Side-chain replacements in a nanobody against a phage tail assembly protein

The target, a phage tail assembly protein from Pseudomonadota: MTKTSIRKFMPKKNVIETSIEGFYIRALSIAESKAIAKAHSSLTKKDLASEKVSQDLTMKLFALACDATGESFEEFETFESIESLSVEEFNAFANAIKDALVPGSADKKN

The starting nanobody: EVQLVESGGGVVQPGGSLRLSCVASRIGFRSPLMAWYRQTPGNQRDWLATITFLGTTYYADSVKGRFTVSRDNAKNTVYLQMNSLRPEDTALYYCRDPQRGYWGQGTLVTVSS

A model of the two together, with the target as the first chain:
């Protein structure tokens, strides 16, 4: 007897729209959400000064990004390719990812 | 080359407040970790506070409860709200981007009666 999956109750790809057309994030499991929160909340004093730790946090953020089919973007595969973005591009994509992670937090500082 | 520009320093009486700003002046880039430091003459720069891109904050014990770091990613700006200032807070204040190794030029805070 074959078990069935709850995935049939998800009629669309497991992606979340961002404010940028064609730019999505993966819908996070509870485990994934906890891992992101932990990566930001468990830094030691040495980590806070570390270029590598900062780069790893950038990579983890951009790794959430995907297209409507759930496919990742080639431009976000390496820190070097992310760093080649213009400042406007970097900020637009990073903010779009952050805002999709925490709905309703956009413009809270206006 | 990215330049960080601190502003908001000045002269204030003990118990007063100031808000410092740090803006990326050339390309507006913001790293996931932005930090504030301060320096008195003849001493090394002391770490004060760090904020991550997602808003998680860390503080040195000497300023915890009195200083608040925040950021506005849309404006490429990091802030340091300093309350209950003391004469020992007199220093040149810097922001730093540890991902790219950049320092700002500093803004002077003087706390005196």
């Amino acid at each position: 007897m074959t078990k069935t999956s709850i995935r049939k109750f998800m009629p669309k790809k497991n992606v979340i729209e961002t404010s940028i057309e064609g730019f999505y994030i993966r819908a996070l499991s509870i485990a994934e959400s906890k891992a992101i929160a932990k990566a930001h909340s468990s830094l030691t004093k040495k980590d806070l000064a570390s270029e590598k730790v900062s780069q790893d946090l950038t990579m983890k953020l951009f790794a959430l990004a995907c297209d409507a089919t759930g496919e990742s973007f080639e431009e976000f595969e390496t820190f070097e390719s992310i760093e080649s973005l213009s400042v406007e591009e970097f900020n637009a994509f990073a903010n779009a990812i952050k805002d999709a992670l925490v709905p309703g937090s956009a413009d809270k500082k206006n | 080359e990215v330049q960080l520009v601190e502003s908001g320093g000045g002269v204030v009486q003990p118990g007063g407040s100031l808000r410092l700003s740090c803006v990326a002046s050339r390309i507006g880039f913001r790293s996931p970790l932005m930090a504030w430091y301060r320096q008195t003459p003849g001493n090394q720069r002391d770490w004060l506070a760090t904020i991550t891109f997602l808003g998680t904050t860390y503080y040195a014990d000497s300023v915890k409860g009195r200083f608040t770091v925040s950021r506005d990613n849309a404006k490429n700006t990091v802030y340091l709200q300093m309350n209950s200032l003391r004469p020992e807070d007199t220093a040149l204040y810097y922001c730093r981007d540890p991902q790219r190794g950049y320092w700002g030029q500093g803004t002077l805070v003087t706390v005196s009666s």

The site is largely helical, offering hydrophobic residues such as L48, L57 and F90, polar H40 and S54, and charged E83 and K98. Numbering runs sequentially along each chain, without an antibody scheme, and every replacement is in the nanobody. All structures and binding outcomes here are computed, not measured. Each variant is compared with the working design, the best so far.

1. The first variant changes F to D at position 29, L to H at 33 and P to F at 98. The old residues touch target F90, L48/S54/L57 and A49, respectively. The combination is predicted to be very harmful, with no reliable binding geometry. Making two hydrophobic contacts polar may be responsible.

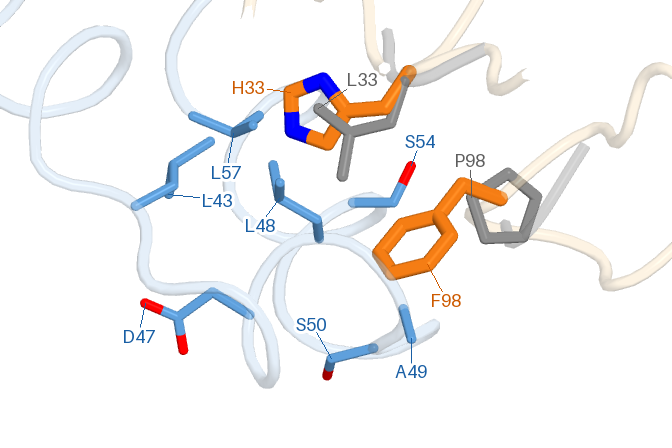
Replacements at 33 and 98 overlaid near target L48, A49 and L57, with old side chains gray, new ones orange and target residues blue. Only one of the repeated predictions is pictured each time, with dashes for its possible hydrogen bonds; the description keeps to bonds found in a majority of the models.

2. Next come G to Y at position 28, L to F at 33 and F to N at 53. G28 grazes target V87 and N91, L33 meets L48, S54 and L57, and F53 rests against L61, A94, N95 and K98. Substantial harm is predicted, and placement becomes uncertain. Asparagine probably cannot fill the ring's space, though any of the three could contribute.

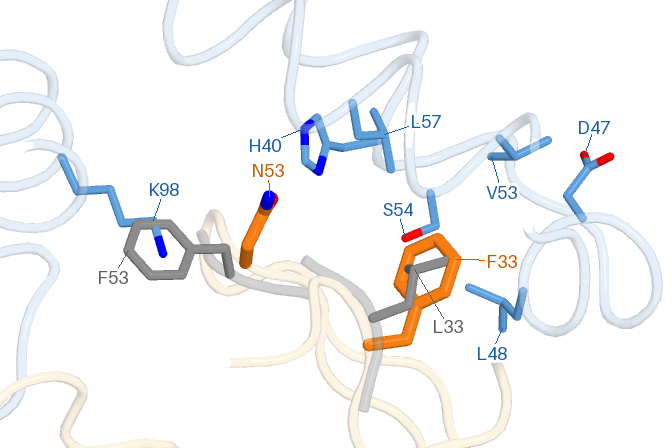
Replacements at 33 and 53 near target H40, L57 and K98.

3. T to L at position 52 accompanies R to V at 96. T52 hydrogen-bonds to target H40, while R96 brushes A49. The pair is predicted to be very harmful, leaving no dependable model. Leucine lacks threonine's hydroxyl, a plausible cause.

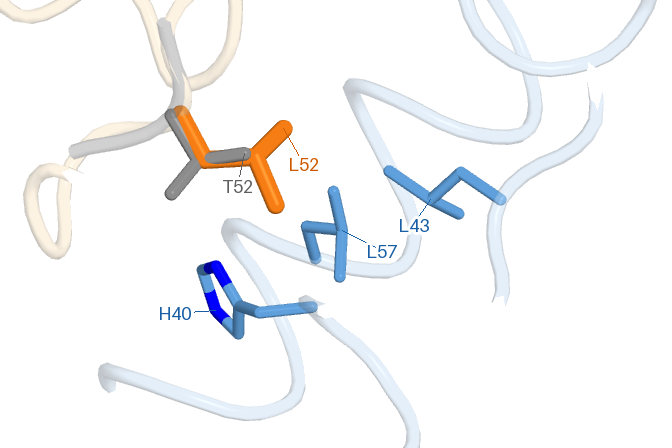
T to L at position 52, overlaid near target H40.

4. L to I at position 33 joins R to S at 100. L33 lies against target L48, S54 and L57, and R100 forms a salt bridge with E83. The prediction is harmless but no better, so neither is kept. Isoleucine retains S54 and L57, and serine makes no lasting contact, suggesting that the bridge is dispensable here.

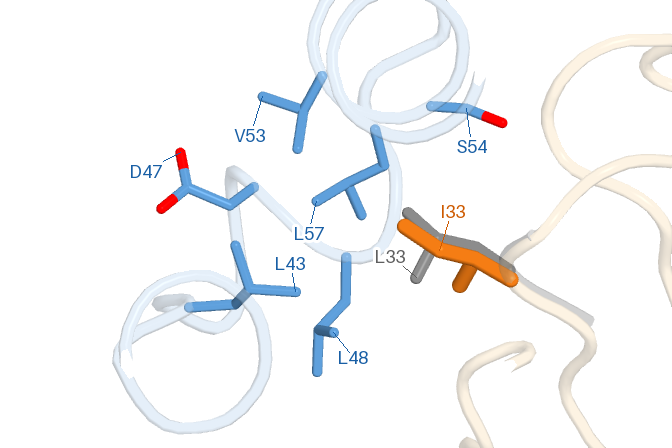
L to I at position 33 near target L48, S54 and L57.

5. This variant changes R to K at position 30, T to I at 56 and Y to F at 58. R30 skims target F90 and N91, and T56 touches H40 and S41. Y58 hydrogen-bonds to the target backbone from H40 to L43 and contacts L48. Together they are predicted to be very harmful, and no convincing complex forms. Either lost hydroxyl could matter, especially tyrosine's.

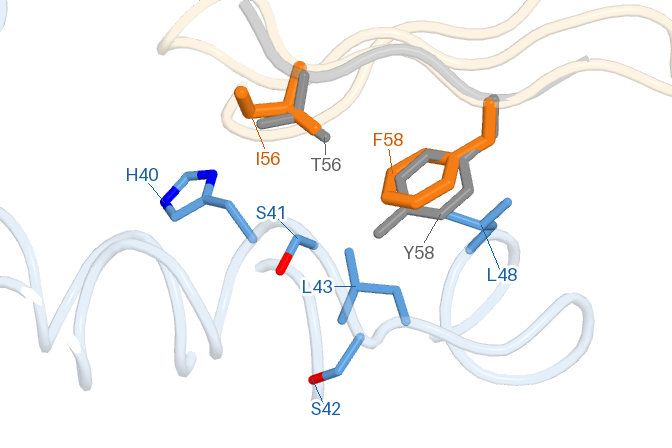
Replacements at 56 and 58 overlaid near target H40 to L43.

6. G to V at position 28, near target V87 and N91, is paired with T to V at 50, which touches L48. The calculation predicts severe harm and cannot place the binder reliably. Valine resembles threonine in shape, so the contacts offer little explanation.

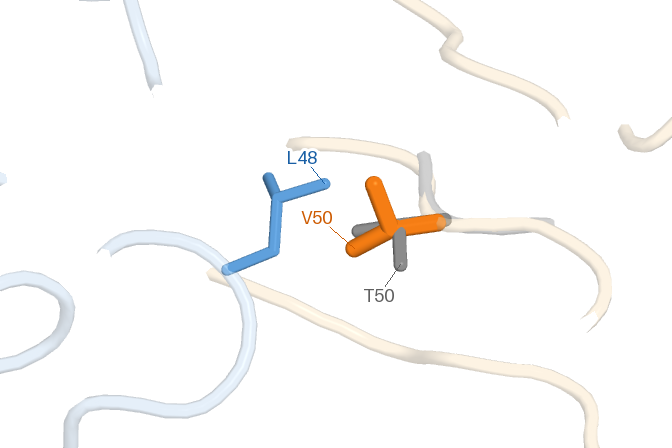
T to V at position 50, overlaid near target L48.

7. G to R at position 28 comes with Y to G at 58. G28 sits at the edge of target V87 and N91, and Y58 bonds to the H40–L43 backbone. These are predicted to be very harmful, with placement unresolved. Removing both ring and hydroxyl probably costs an anchor.

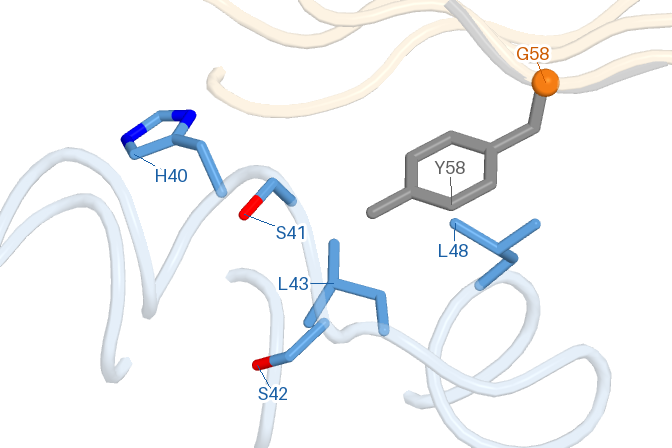
Y to G at position 58, overlaid near target H40 to L43.

8. L to F at position 54 accompanies Y to F at 58. L54 contacts target H40 and K98, beside the backbone stretch that Y58 binds. The predicted effect is again very harmful, without a trustworthy pose. Both variants with F58 fare alike, implicating the missing hydroxyl without isolating it.

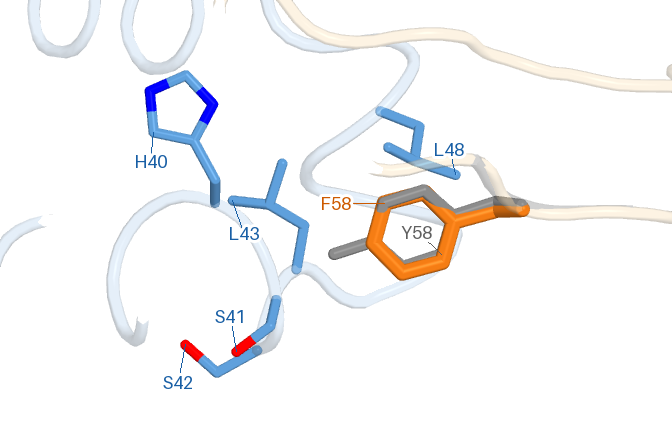
Y to F at position 58, overlaid near target H40 to L43 and L48.

9. The replacements are F to Y at position 29, G to E at 55 and P to V at 98. F29 touches target F90, G55 has no regular partner, and P98 meets A49. The set is predicted to be helpful and becomes the working design. Y29 contacts target V87, E55 forms a salt bridge with K98, and V98 reaches both A49 and S50. Charge pairing and a closer fit may each contribute.

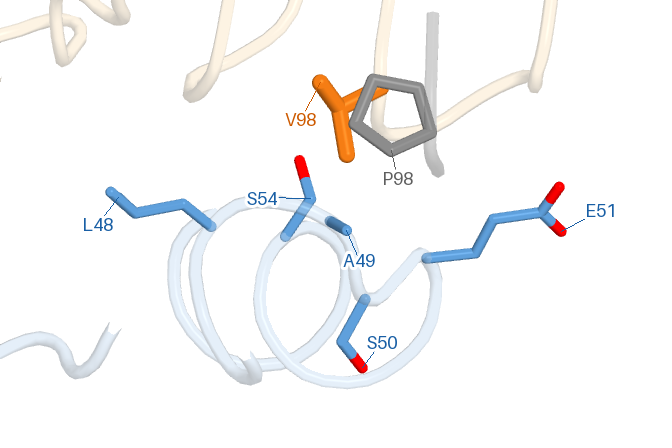
P to V at position 98 near target A49 and S50.

10. T to Y at position 50 and E to Y at 55 replace side chains that meet target L48 and K98, respectively. The pair is predicted to be harmful. The binder shifts pose: Y50 hydrogen-bonds to target E32 and touches I36, while Y55 has no stable partner. Extra bulk and the lost salt bridge may both disfavor the earlier arrangement.

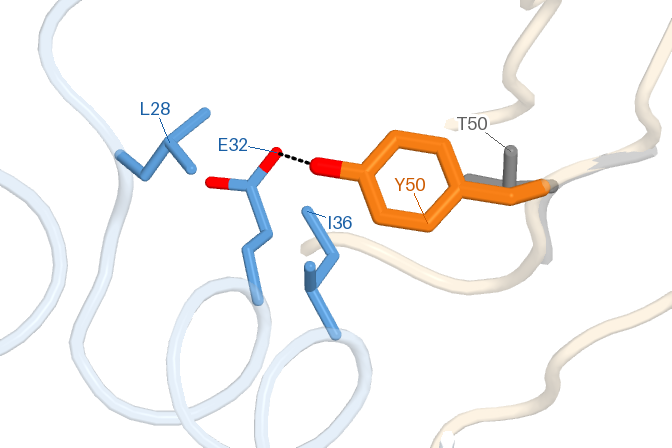
T to Y at position 50 near target E32 and I36, with the designs superimposed.

11. Y to S at position 29 joins Y to H at 58, replacing rings that contact target V87 and the H40–L43 stretch. Great harm is predicted, with no settled placement. Serine offers little packing surface, and histidine probably cannot match tyrosine's reach.

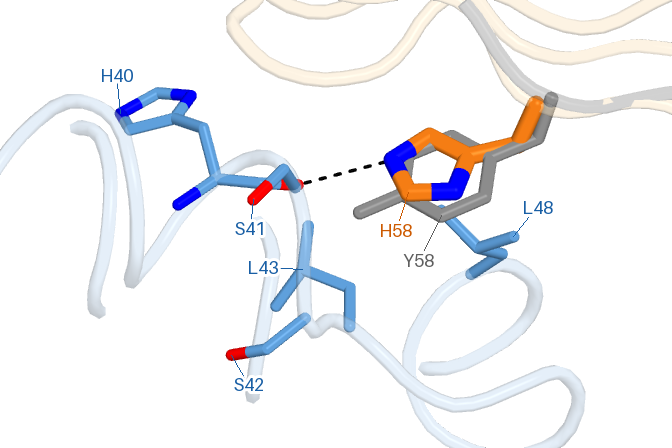
Y to H at position 58 near target H40 to L43.

12. G to V at position 28 is combined with R to Y at 30. The backbone of G28 now hydrogen-bonds to target N91, and R30 skims F90 and N91. This is predicted to be helpful, and both are carried forward. V28 only grazes target V87, and Y30 stays peripheral, so contacts do not explain the gain. Valine's acceptance here casts suspicion on position 50 in variant 6.

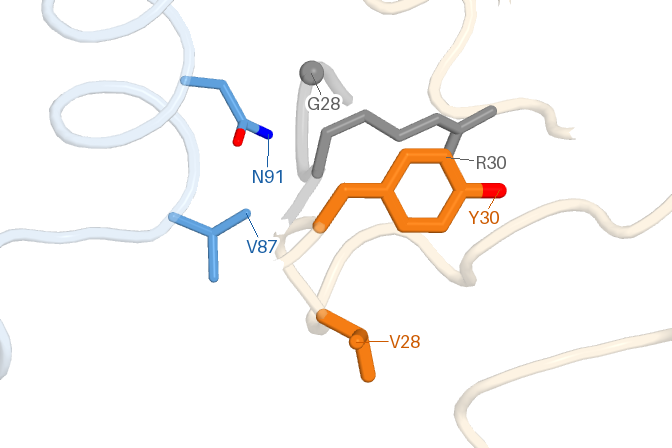
Replacements at 28 and 30 near target V87 and N91.

13. L to F at position 33 comes with G to D at 101. L33 touches target L48, S54 and L57, and G101 brushes E51. The variant is predicted to be very harmful. F33 adds contacts with target L43 and V53, but D101 approaches the like-charged E51, and binder Y29 loses F90. Repulsion, crowding or both may outweigh the extra packing.

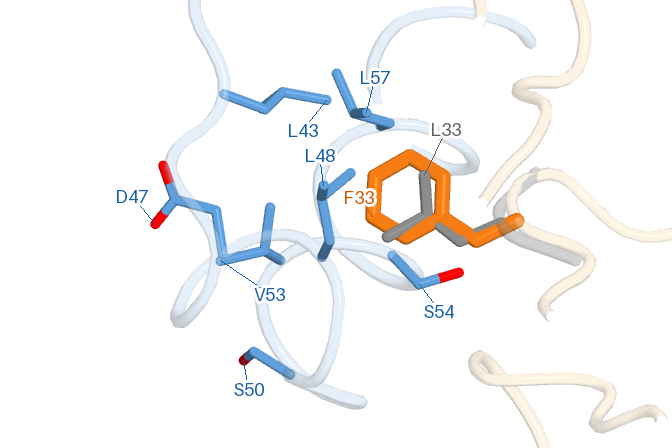
L to F at position 33 near target L43, V53 and L57.

14. V to G at position 28 accompanies Y to H at 29 and P to V at 32. V28 grazes target V87, Y29 meets V87 and F90, and P32 touches L57 and T58. The trio is predicted to be helpful and becomes the working design. G28 and V32 keep those contacts, while H29 adds target E83 and hydrogen-bonds to the L85 backbone. Binder L33 gains a backbone hydrogen bond to S54, and R100 regains its bridge to E83. A ring that both packs and bonds may seat the loop better.

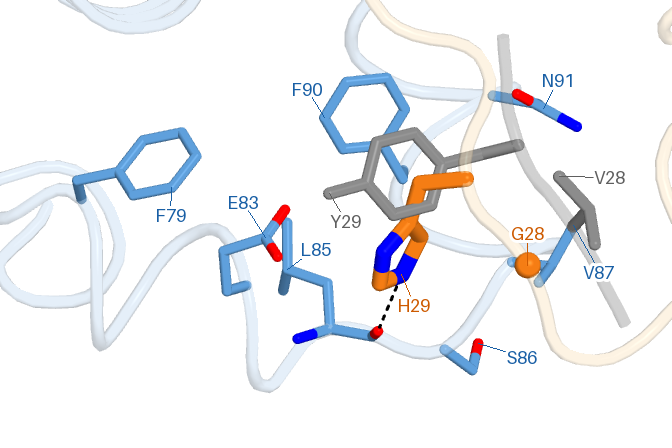
Replacements at 28 and 29 near target E83, L85, V87 and F90.

15. This variant changes I to L at position 27, Y to Q at 30 and R to D at 96, which lightly touch target V87, F90 and A49, respectively. The predicted result is harmful. L27 and Q30 remain marginal, D96 loses contact, and target S54 loses its hydrogen bond to binder L33 and its packing with Q99. The replacements may disturb the loops indirectly.

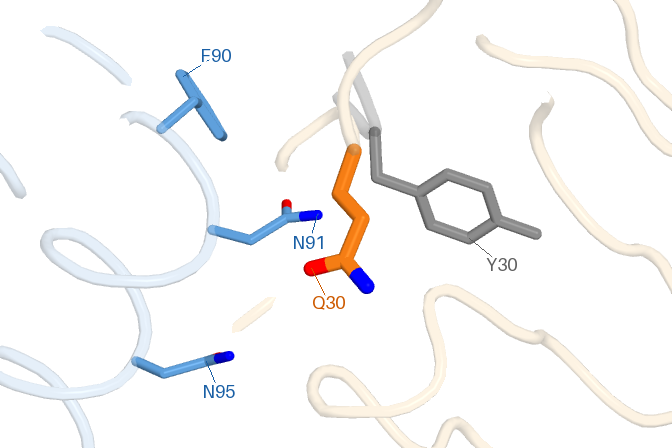
Y to Q at position 30 near target F90 and N91.

16. R to F at position 26, which skims target V87, joins V to L at 98, which contacts A49. They are predicted to be very harmful. F26 finds no consistent partner, L98 merely brushes target L48, E51 and S54, and binder L33 loses its bond to S54. Leucine may be too long here, consistent with phenylalanine in variant 1.

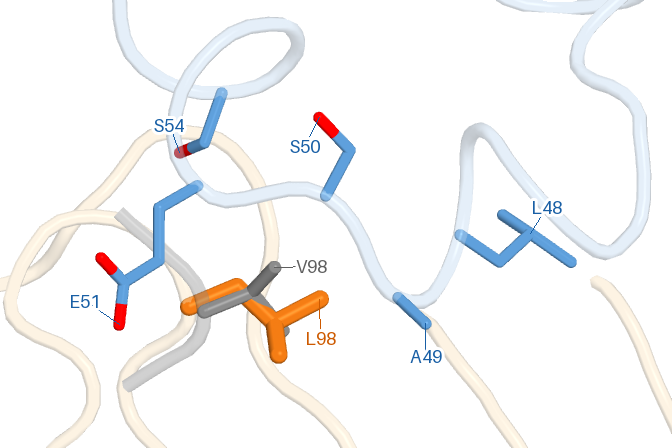
V to L at position 98 near target L48, A49 and S54.

The best design is variant 14, carrying H29, Y30, V32, E55 and V98. It is predicted to bind far better than the start, with moderate confidence in its interface.

Its sequence: EVQLVESGGGVVQPGGSLRLSCVASRIGHYSVLMAWYRQTPGNQRDWLATITFLETTYYADSVKGRFTVSRDNAKNTVYLQMNSLRPEDTALYYCRDVQRGYWGQGTLVTVSS

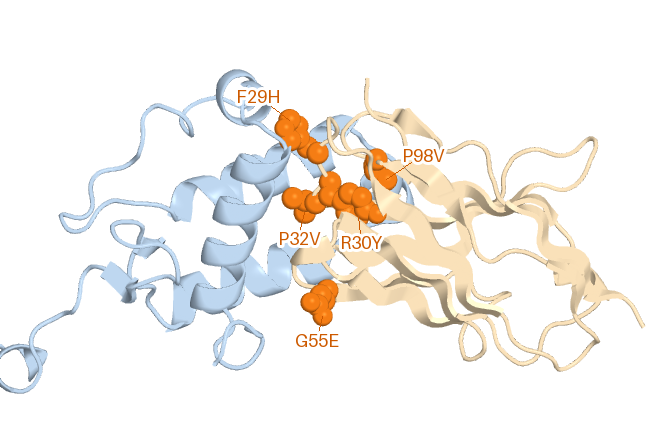
The final complex, with target pale blue, binder pale orange and side chains that differ from the start as orange spheres.

Because replacements came in groups, individual preferences remain inferences. The predictions favor binder Y58 and T52 for hydrogen bonds around target H40, F53 against L61 and A94, and an aliphatic residue at 33 beside L57. They also favor threonine at 50 beside L48, a ring at 29 near V87 and F90, preferably histidine, an acid at 55 opposite K98, and compact valine at 98 against A49. They argue against removing the hydroxyl at 52 or 58, adding bulk at 33, 50 or 98, and placing an acid near target E51.